Biochemist: The target is a DUF4279 domain-containing protein from an unclassified Deinococcus, possibly just one domain of it.

Target sequence: MSTLSVKFVASGEFNVKDFTSIAGVSPTRCIEKGERFSNKIPRISEKNRWEYSLPRDSSDIDLDQQVARLTSVFTPNEKAIARFKEECDITYTVLCYFGKSKDSPMPSVFLTSETLSSLSRLRFDIDVDIIEN

Starting minibinder: NDSRIEKAEKKFIELYSSPEILSAISNLPPEKRKKFEEIFGKTYVEFERILKSGGKVSLSILDKRIDRLFDRFSYELEQLLN

Backbone model:
Amino acid sequence: MSTLSVKFVASGEFNVKDFTSIAGVSPTRCIEKGERFSNKIPRISEKNRWEYSLPRDSSDIDLDQQVARLTSVFTPNEKAIARFKEECDITYTVLCYFGKSKDSPMPSVFLTSETLSSLSRLRFDIDVDIIEN
Amino acid sequence: NDSRIEKAEKKFIELYSSPEILSAISNLPPEKRKKFEEIFGKTYVEFERILKSGGKVSLSILDKRIDRLFDRFSYELEQLLN
Repeated sequence: MSTLSVKFVASGEFNVKDFTSIAGVSPTRCIEKGERFSNKIPRISEKNRWEYSLPRDSSDIDLDQQVARLTSVFTPNEKAIARFKEECDITYTVLCYFGKSKDSPMPSVFLTSETLSSLSRLRFDIDVDIIEN
Repeated sequence: NDSRIEKAEKKFIELYSSPEILSAISNLPPEKRKKFEEIFGKTYVEFERILKSGGKVSLSILDKRIDRLFDRFSYELEQLLN
């Protein structure tokens, strides 16, 4: 069964509360430098991380729609978000994990010009990884 | 050798060989242990490719690629371990 996971990650040497304030959105997860990544993985974070994940919908594997939904969360404050990147040591990444089942065709990546435009205005990179289940 | 590259290699090896990960793997069913080995093998090959890309990439691009790899590794391990 194919799966899609999409989340936003801000990572760097920035103040997580300042980013929350300018983004106008509460993170679904924050990890500060020196903290453990999760209870399952003994990886120690070397940067501050501010993450936002959409609520999972296991039936929705449309990459463009999921990325557009994610960017729409940040669009109200896109100018402040873009400016914050210029003032701080921070990267913005939309992480996409396509889970491919062994019997399914290879997933294709398609993003509309509207979605690409939203990513650009927000200064979001996009990273699409295809993962074998 | 760039000291940053050496530090990244050390971190990868320490994560791979940590007692917590080794204990978690030992508790997995055989098919999941095989999947774990595939994840490590794939990650290791990509890690070496990033480090040995004798290209024209800047140190900031190199850092970004290493971070992406570790994020993917962490994600795949979390999926495997529930």

Structural biologist: Every structure and effect we discuss is computed rather than measured.

Biochemist: Trial 1 makes S60K in the binder. Does that weaken or strengthen its predicted grip?

Structural biologist: Neither, it's essentially unchanged. Position 60, on helix 4, makes no steady target contact as serine or lysine. The starting design remains the parent sequence, the best so far.

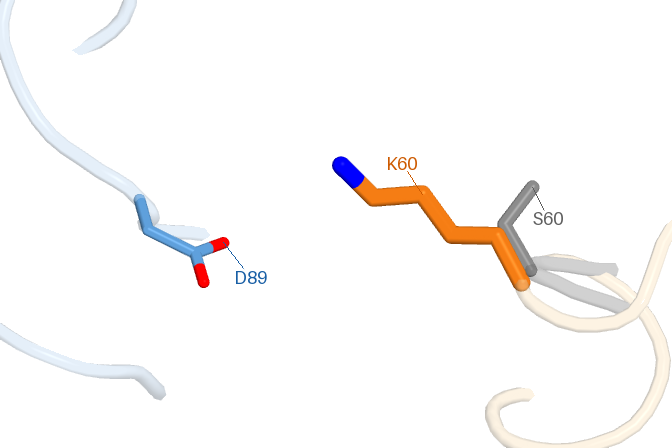
S60K near target D89, with the old side chain gray, the new one orange and target residues blue. Dashes in these pictures mark polar contacts in a single prediction; the text goes by what most predictions agree on, which may be fewer bonds.

Biochemist: Would you label trial 2, E20L, R68Q, F70M and E78R, a gain, a loss or neutral?

Structural biologist: A predicted loss, so we drop it. In the parent, binder E20 forms a salt bridge with target R36, and binder R68 with target D127 and D129. The binder's F70 backbone and E78 hydrogen-bond to target R43 and S38, respectively. Losing charge pairs may hurt, but the variant can't be placed reliably.

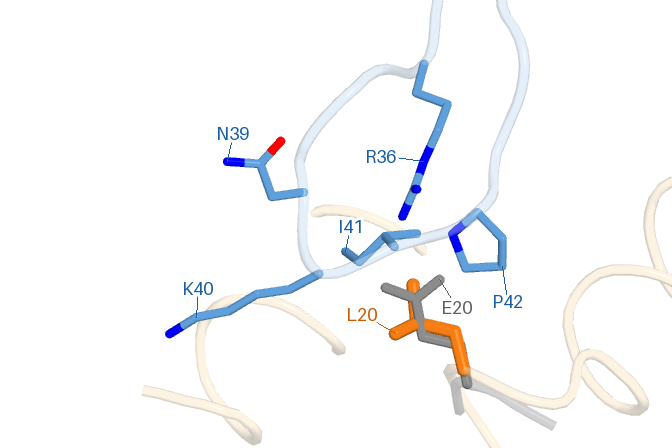
E20L beside target R36 and N39 through P42.

Biochemist: Would trial 3, S60K with D67E, be a gain or a loss?

Structural biologist: Neither one, by prediction. On helix 4, the longer acid swaps a salt bridge with target K47 for one with R49, plausibly an even trade, while binder K60 stays unengaged. The parent stands.

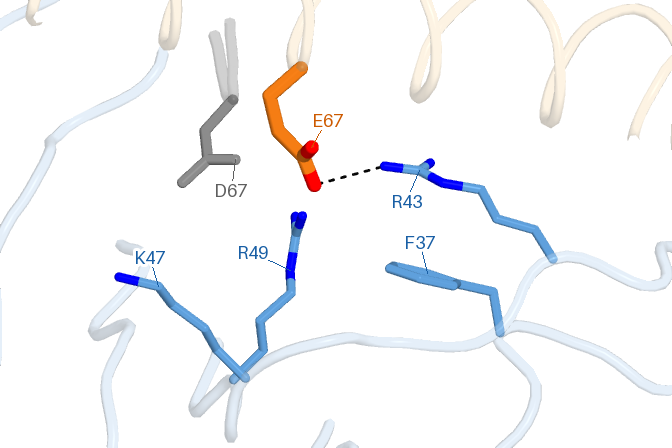
D67E with target F37, R43, K47 and R49.

Biochemist: Does trial 4, L15F, E20M, I21M and E76Q, improve predicted binding?

Structural biologist: Yes, and it becomes the parent sequence. On helix 1, L15 touches only target P42, whereas F15 reaches I41, P42 and R43. On helix 2, M20 gives up the salt bridge to target R36 but lies along that residue and N39 through P42. Binder M21 and Q76 retain their predecessors' contacts with target P42 and I131, respectively. Wider nonpolar coverage of the loop probably helps, though no substitution is isolated.

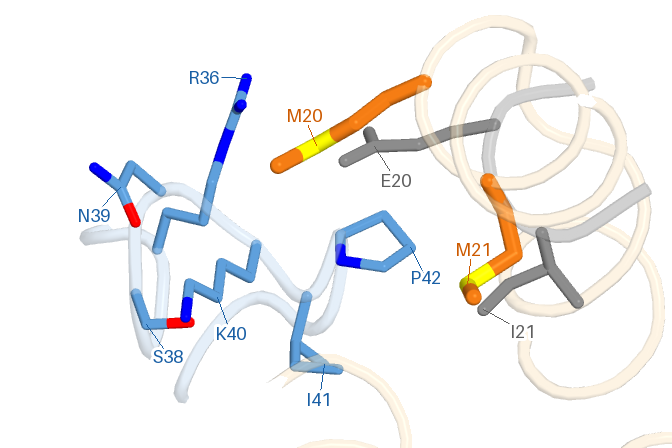
E20M and I21M beside target R36 and S38 through P42.

Biochemist: What does S74T, in trial 5, do to the grip?

Structural biologist: It strengthens it in the model, and we carry it forward. This helix 4 threonine preserves serine's hydrogen bond to target R43 and adds packing against target F37 and I41. The extra methyl group likely supplies nonpolar contact without sacrificing the hydroxyl. Binder L81 also gains a backbone hydrogen bond with target K40.

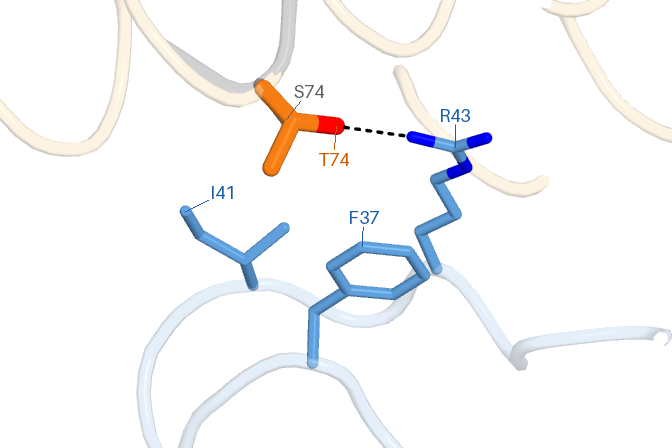
S74T with target F37, I41 and R43.

Biochemist: How would you label trial 6: R68E, D71K, Y75N and L81I?

Structural biologist: A large predicted loss, and we discard it. Along helix 4 of the parent, R68 pairs with target D127, D71 pairs with target R43 and R49, Y75 rests on target S5, Y97 and I131, and L81 meets target K40. No dependable pose emerges, but two charge reversals facing their former partners, plus a missing aromatic ring, are plausible causes.

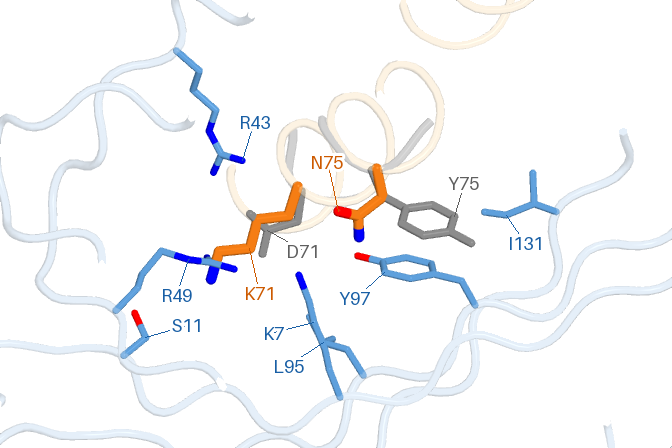
Y75N and D71K laid onto the parent's pose, near target R43, R49, Y97 and I131.

Biochemist: Would K11R, F15H, R72M and Q76D be a gain or a loss in trial 7?

Structural biologist: A large loss is predicted, so the parent stays. Its K11 and R72 form salt bridges with target E46 and D129, respectively, while F15 covers the target loop and Q76 touches target I131. The variant's placement is uncertain. I suspect the more polar ring at 15 and the missing charge at 72, but can't separate them.

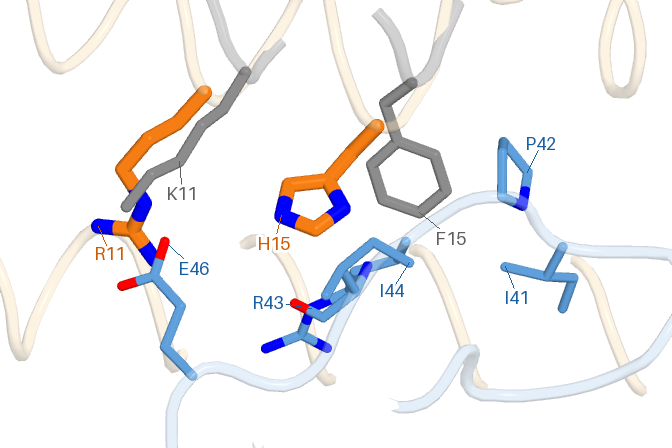
F15H and K11R laid onto the parent's pose, beside target I41 through I44 and E46.

Biochemist: Does trial 8, R68A, T74I, Q76F and L81Y, improve binding?

Structural biologist: No, it's predicted to be far worse and isn't kept. Alanine cannot pair with target D127, and isoleucine lacks the hydroxyl for target R43. The new rings might also crowd target I131 and K40, but without a trustworthy pose that's conjecture.

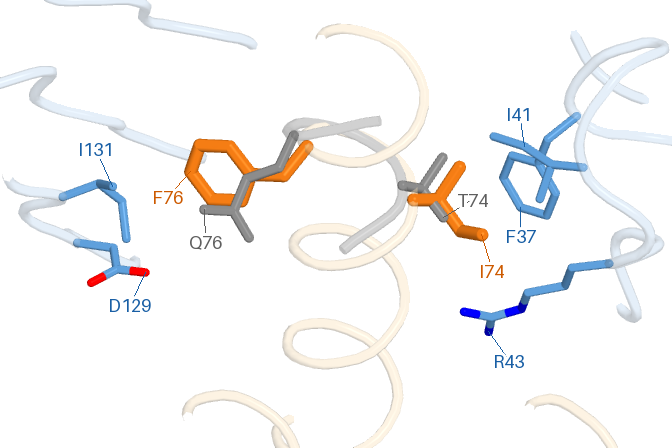
T74I and Q76F with target F37, I41, R43, D129 and I131.

Biochemist: Trial 9 is E78L alone. Is the grip weaker or stronger?

Structural biologist: Weaker, as modelled, so we leave it out. In this parent, E78 on helix 4 touches target I41 and forms a salt bridge with target R29. Leucine sits against target S38 and I41 but forfeits the bridge, and the binder's L81 backbone bond goes too. The packing apparently doesn't compensate.

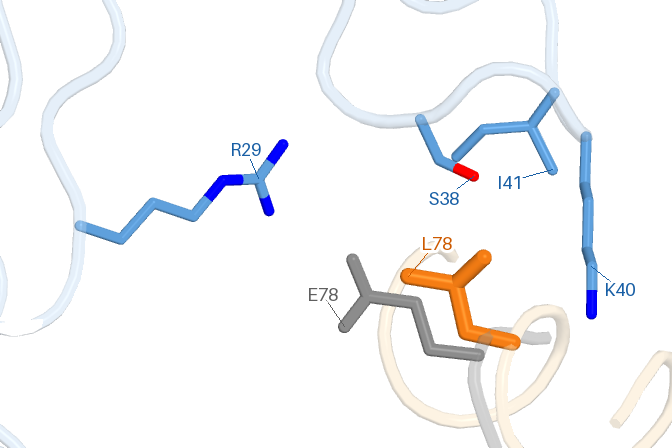
E78L with target R29, S38, K40 and I41.

Biochemist: Gain, loss or neutral for trial 10, with K11L, M21Q, R68K and E78L?

Structural biologist: A computed loss, also set aside. Binder K68 preserves the pairing with target D127. However, binder L11 loses the bridge to target E46, though binder K7 picks one up, and binder Q21 only grazes the loop. E78L already hurts this parent alone, so the others' share is unclear.

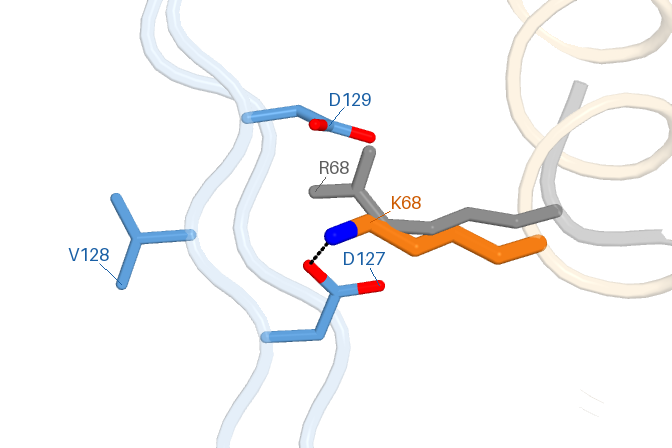
R68K beside target D127, V128 and D129.

Biochemist: Would trial 11, F15Q, M21D, Y75S and Q76R, be a gain or a loss?

Structural biologist: A large predicted loss, and the parent stands. Binder Q15 hydrogen-bonds to target R43 and binder R76 pairs with target D129, but the pose shifts. Binder D21 and S75 hardly reach target P42 and Y97, respectively, and binder D71 loses its bridge to target R43. New polar contacts seem a poor replacement for large nonpolar side chains.

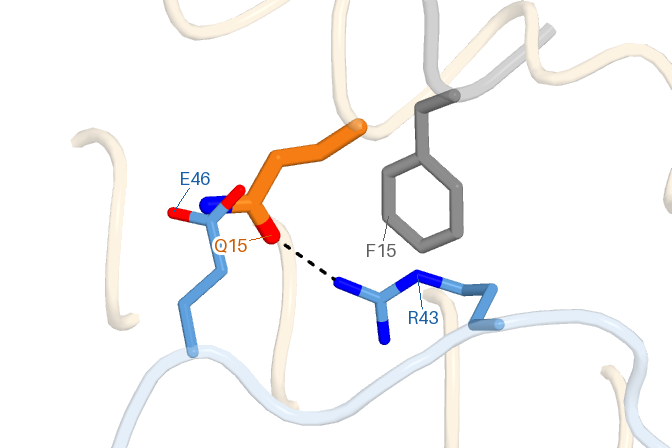
F15Q near target R43 and E46, with the old binder laid onto the new pose.

Biochemist: Does L22K with E78L improve binding in trial 12?

Structural biologist: No, predicted binding is worse, so neither is kept. Position 22, on helix 2, has no steady target contact either way. Binder L78 again loses the bridge to target R29, echoing trial 9.

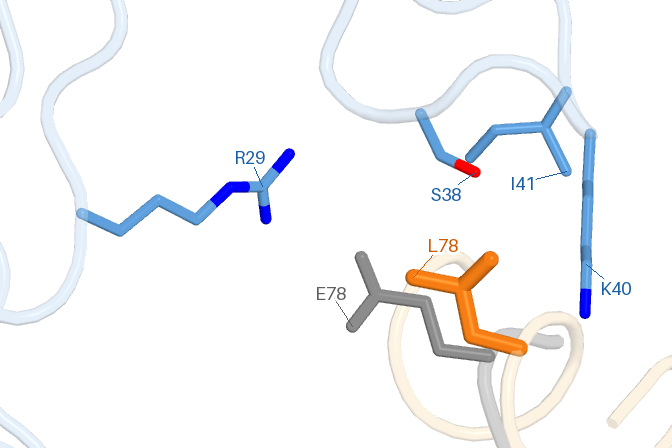
E78L beside target R29, S38, K40 and I41.

Biochemist: Trial 13 puts S60K on the current parent. Does the grip weaken or strengthen?

Structural biologist: Neither, the predicted grip is about the same. The lysine still finds no lasting partner on the target, and the parent is unchanged.

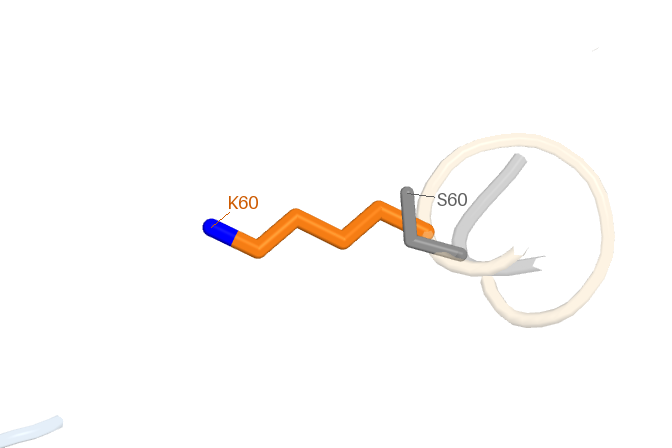
S60K, with no target residue close enough to draw.

Biochemist: What label fits trial 14: E38K, D67E, R68N and N82S?

Structural biologist: A predicted gain, giving a new parent sequence. Where D67 only brushes target R43, E67 bridges to both target K47 and R49 and hydrogen-bonds to target S11. Binder N68 still touches target D127 without a salt bridge, so a positive charge there isn't essential. Binder K38 and S82 make only glancing contacts, and binder E78 loses its bridge to target R29. The glutamate's reach is an attractive explanation, but D67E brings no gain in trial 3, so context may matter.

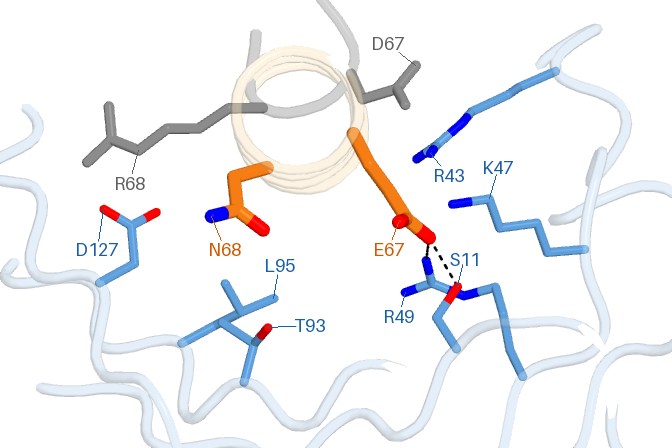
R68N and D67E near target S11, K47, R49 and D127.

Biochemist: Would L59A, in trial 15, be a gain or a loss?

Structural biologist: Neither one is predicted. This helix 4 position doesn't engage the target with either side chain, and the parent keeps its leucine.

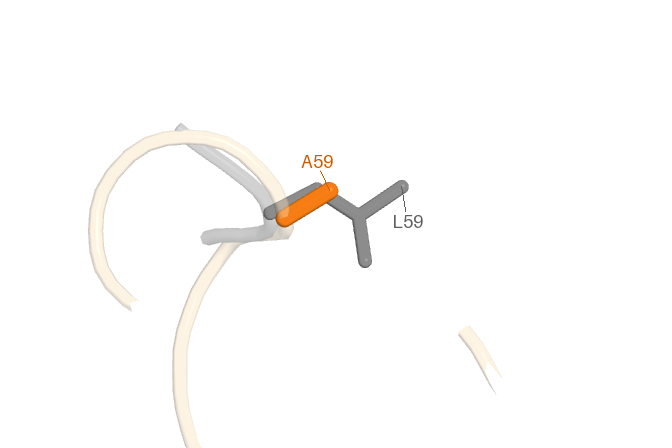
L59A, with no target residue near enough to show.

Biochemist: Does trial 16, K42D, V45A, S60K and F73L, improve binding?

Structural biologist: Yes, in the prediction, and all four carry forward. Binder positions 42 and 45 on helix 3 and 73 on helix 4 make no steady target contact, and K60 merely skims target T91. Binder M21 adds packing on target I41, but the contacts don't really explain the gain.

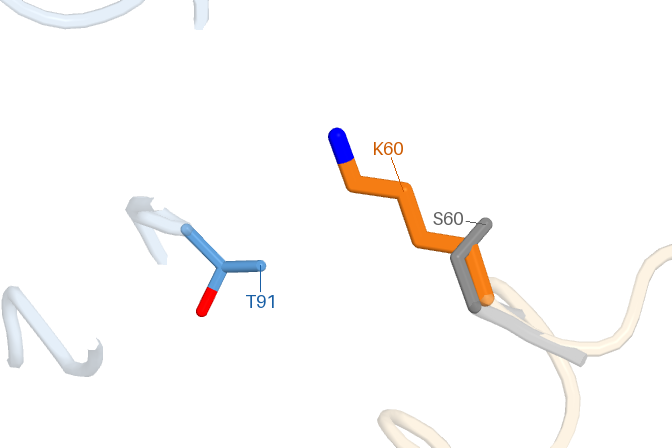
S60K near target T91.

Biochemist: In trial 17, do the binder's I25Y and E46S weaken or strengthen the grip?

Structural biologist: They're predicted to strengthen it, making this the parent sequence. Neither position, on helices 2 and 3, holds the target before or after. Elsewhere, binder K11, S18 and R72 gain packing on target E46, P42 and I131, respectively, while binder F15 leaves target I41. Any benefit is presumably indirect.

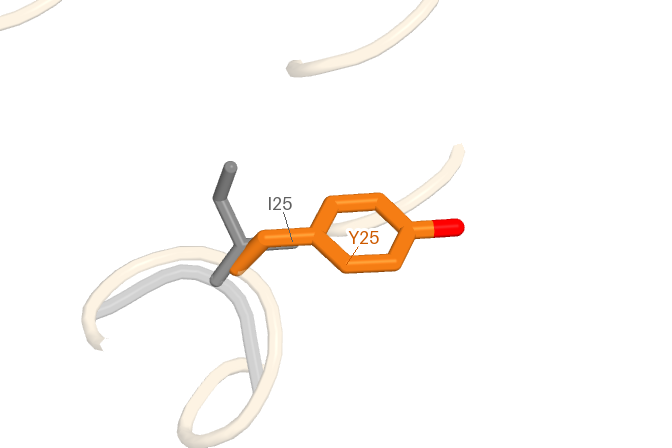
I25Y, with no target residue within drawing range.

Biochemist: Gain, loss or neutral for E37I with E78L, in trial 18?

Structural biologist: Neutral, as computed, so the parent stays. Binder position 37, on helix 3, makes no steady contact, and binder L78 again packs against target S38 and I41. This parent's E78 no longer pairs with target R29, which may be why replacing it now costs nothing apparent.

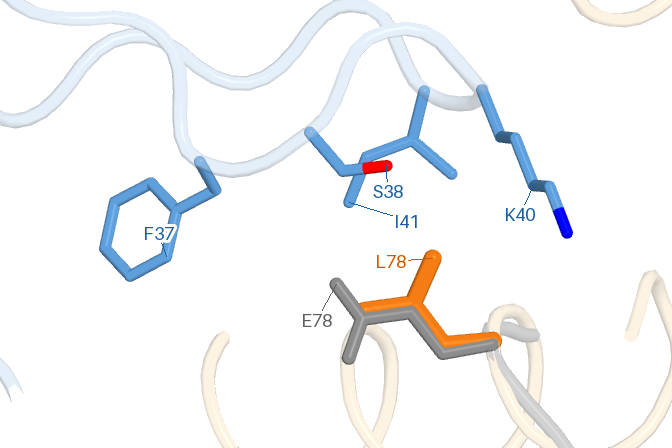
E78L with target F37, S38, K40 and I41.

Biochemist: Would trial 19, D71F, R72N, Y75W and L81D, be a gain or a loss?

Structural biologist: A large predicted loss, which we discard. It removes the binder's D71 bridges to target R43 and R49, and its R72 bridge to target D129. Tryptophan may also fit poorly where tyrosine meets target Y97, and aspartate replaces the leucine by target K40. With no reliable pose, the blame can't be divided.

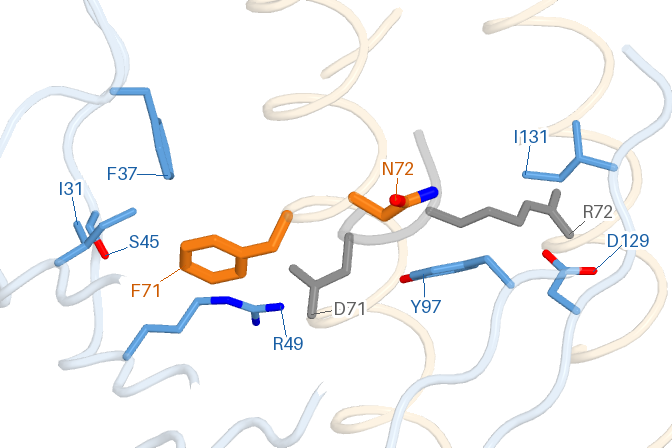
D71F and R72N near target F37, R49, Y97, D129 and I131.

Biochemist: Which design is best overall?

Structural biologist: The one from trial 17, which also carries the substitutions from trials 4, 5, 14 and 16. It's predicted to bind far better than the start, with a confidently modelled interface.

Final sequence: NDSRIEKAEKKFIEFYSSPMMLSAYSNLPPEKRKKFEKIFGDTYASFERILKSGGKVSLKILDKRIENLFDRLTYQLEQLLS

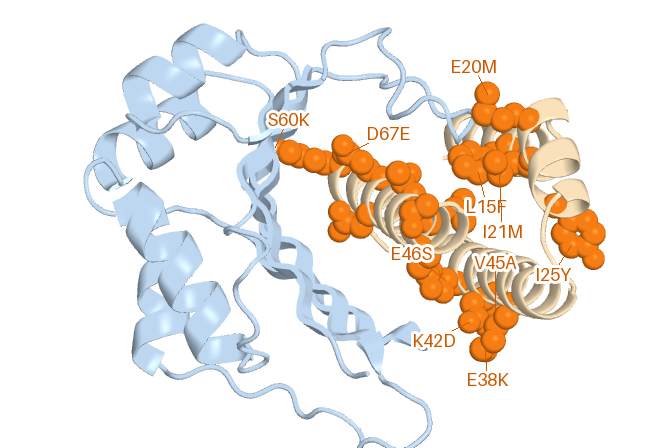
The final complex, target pale blue and binder pale orange, with side chains that differ from the start as orange spheres.

Biochemist: So what does this target want from a binder?

Structural biologist: The predictions favor nonpolar cover for the target loop around I41 and P42, supplied by binder F15, M20, M21 and L77. At binder position 74 they favor threonine, which packs there while hydrogen-bonding to target R43.

Helix 4 carries most of the remaining interface. The favored design has acids at 67 and 71 facing target K47, R49 and R43, arginine at 72 facing target D129, and tyrosine at 75 against target S5, Y97 and I131. On helix 1, lysine at 11 pairs with target E46. Binder positions 59 and 60 look tolerant, and 68 can be asparagine.

The predictions argue against removing the acid at binder position 78 while it pairs with target R29. They also disfavor losing the native charges at 71 and 72, or putting polar residues in place of F15, M21 and Y75, though those warnings rest on substitutions made in groups.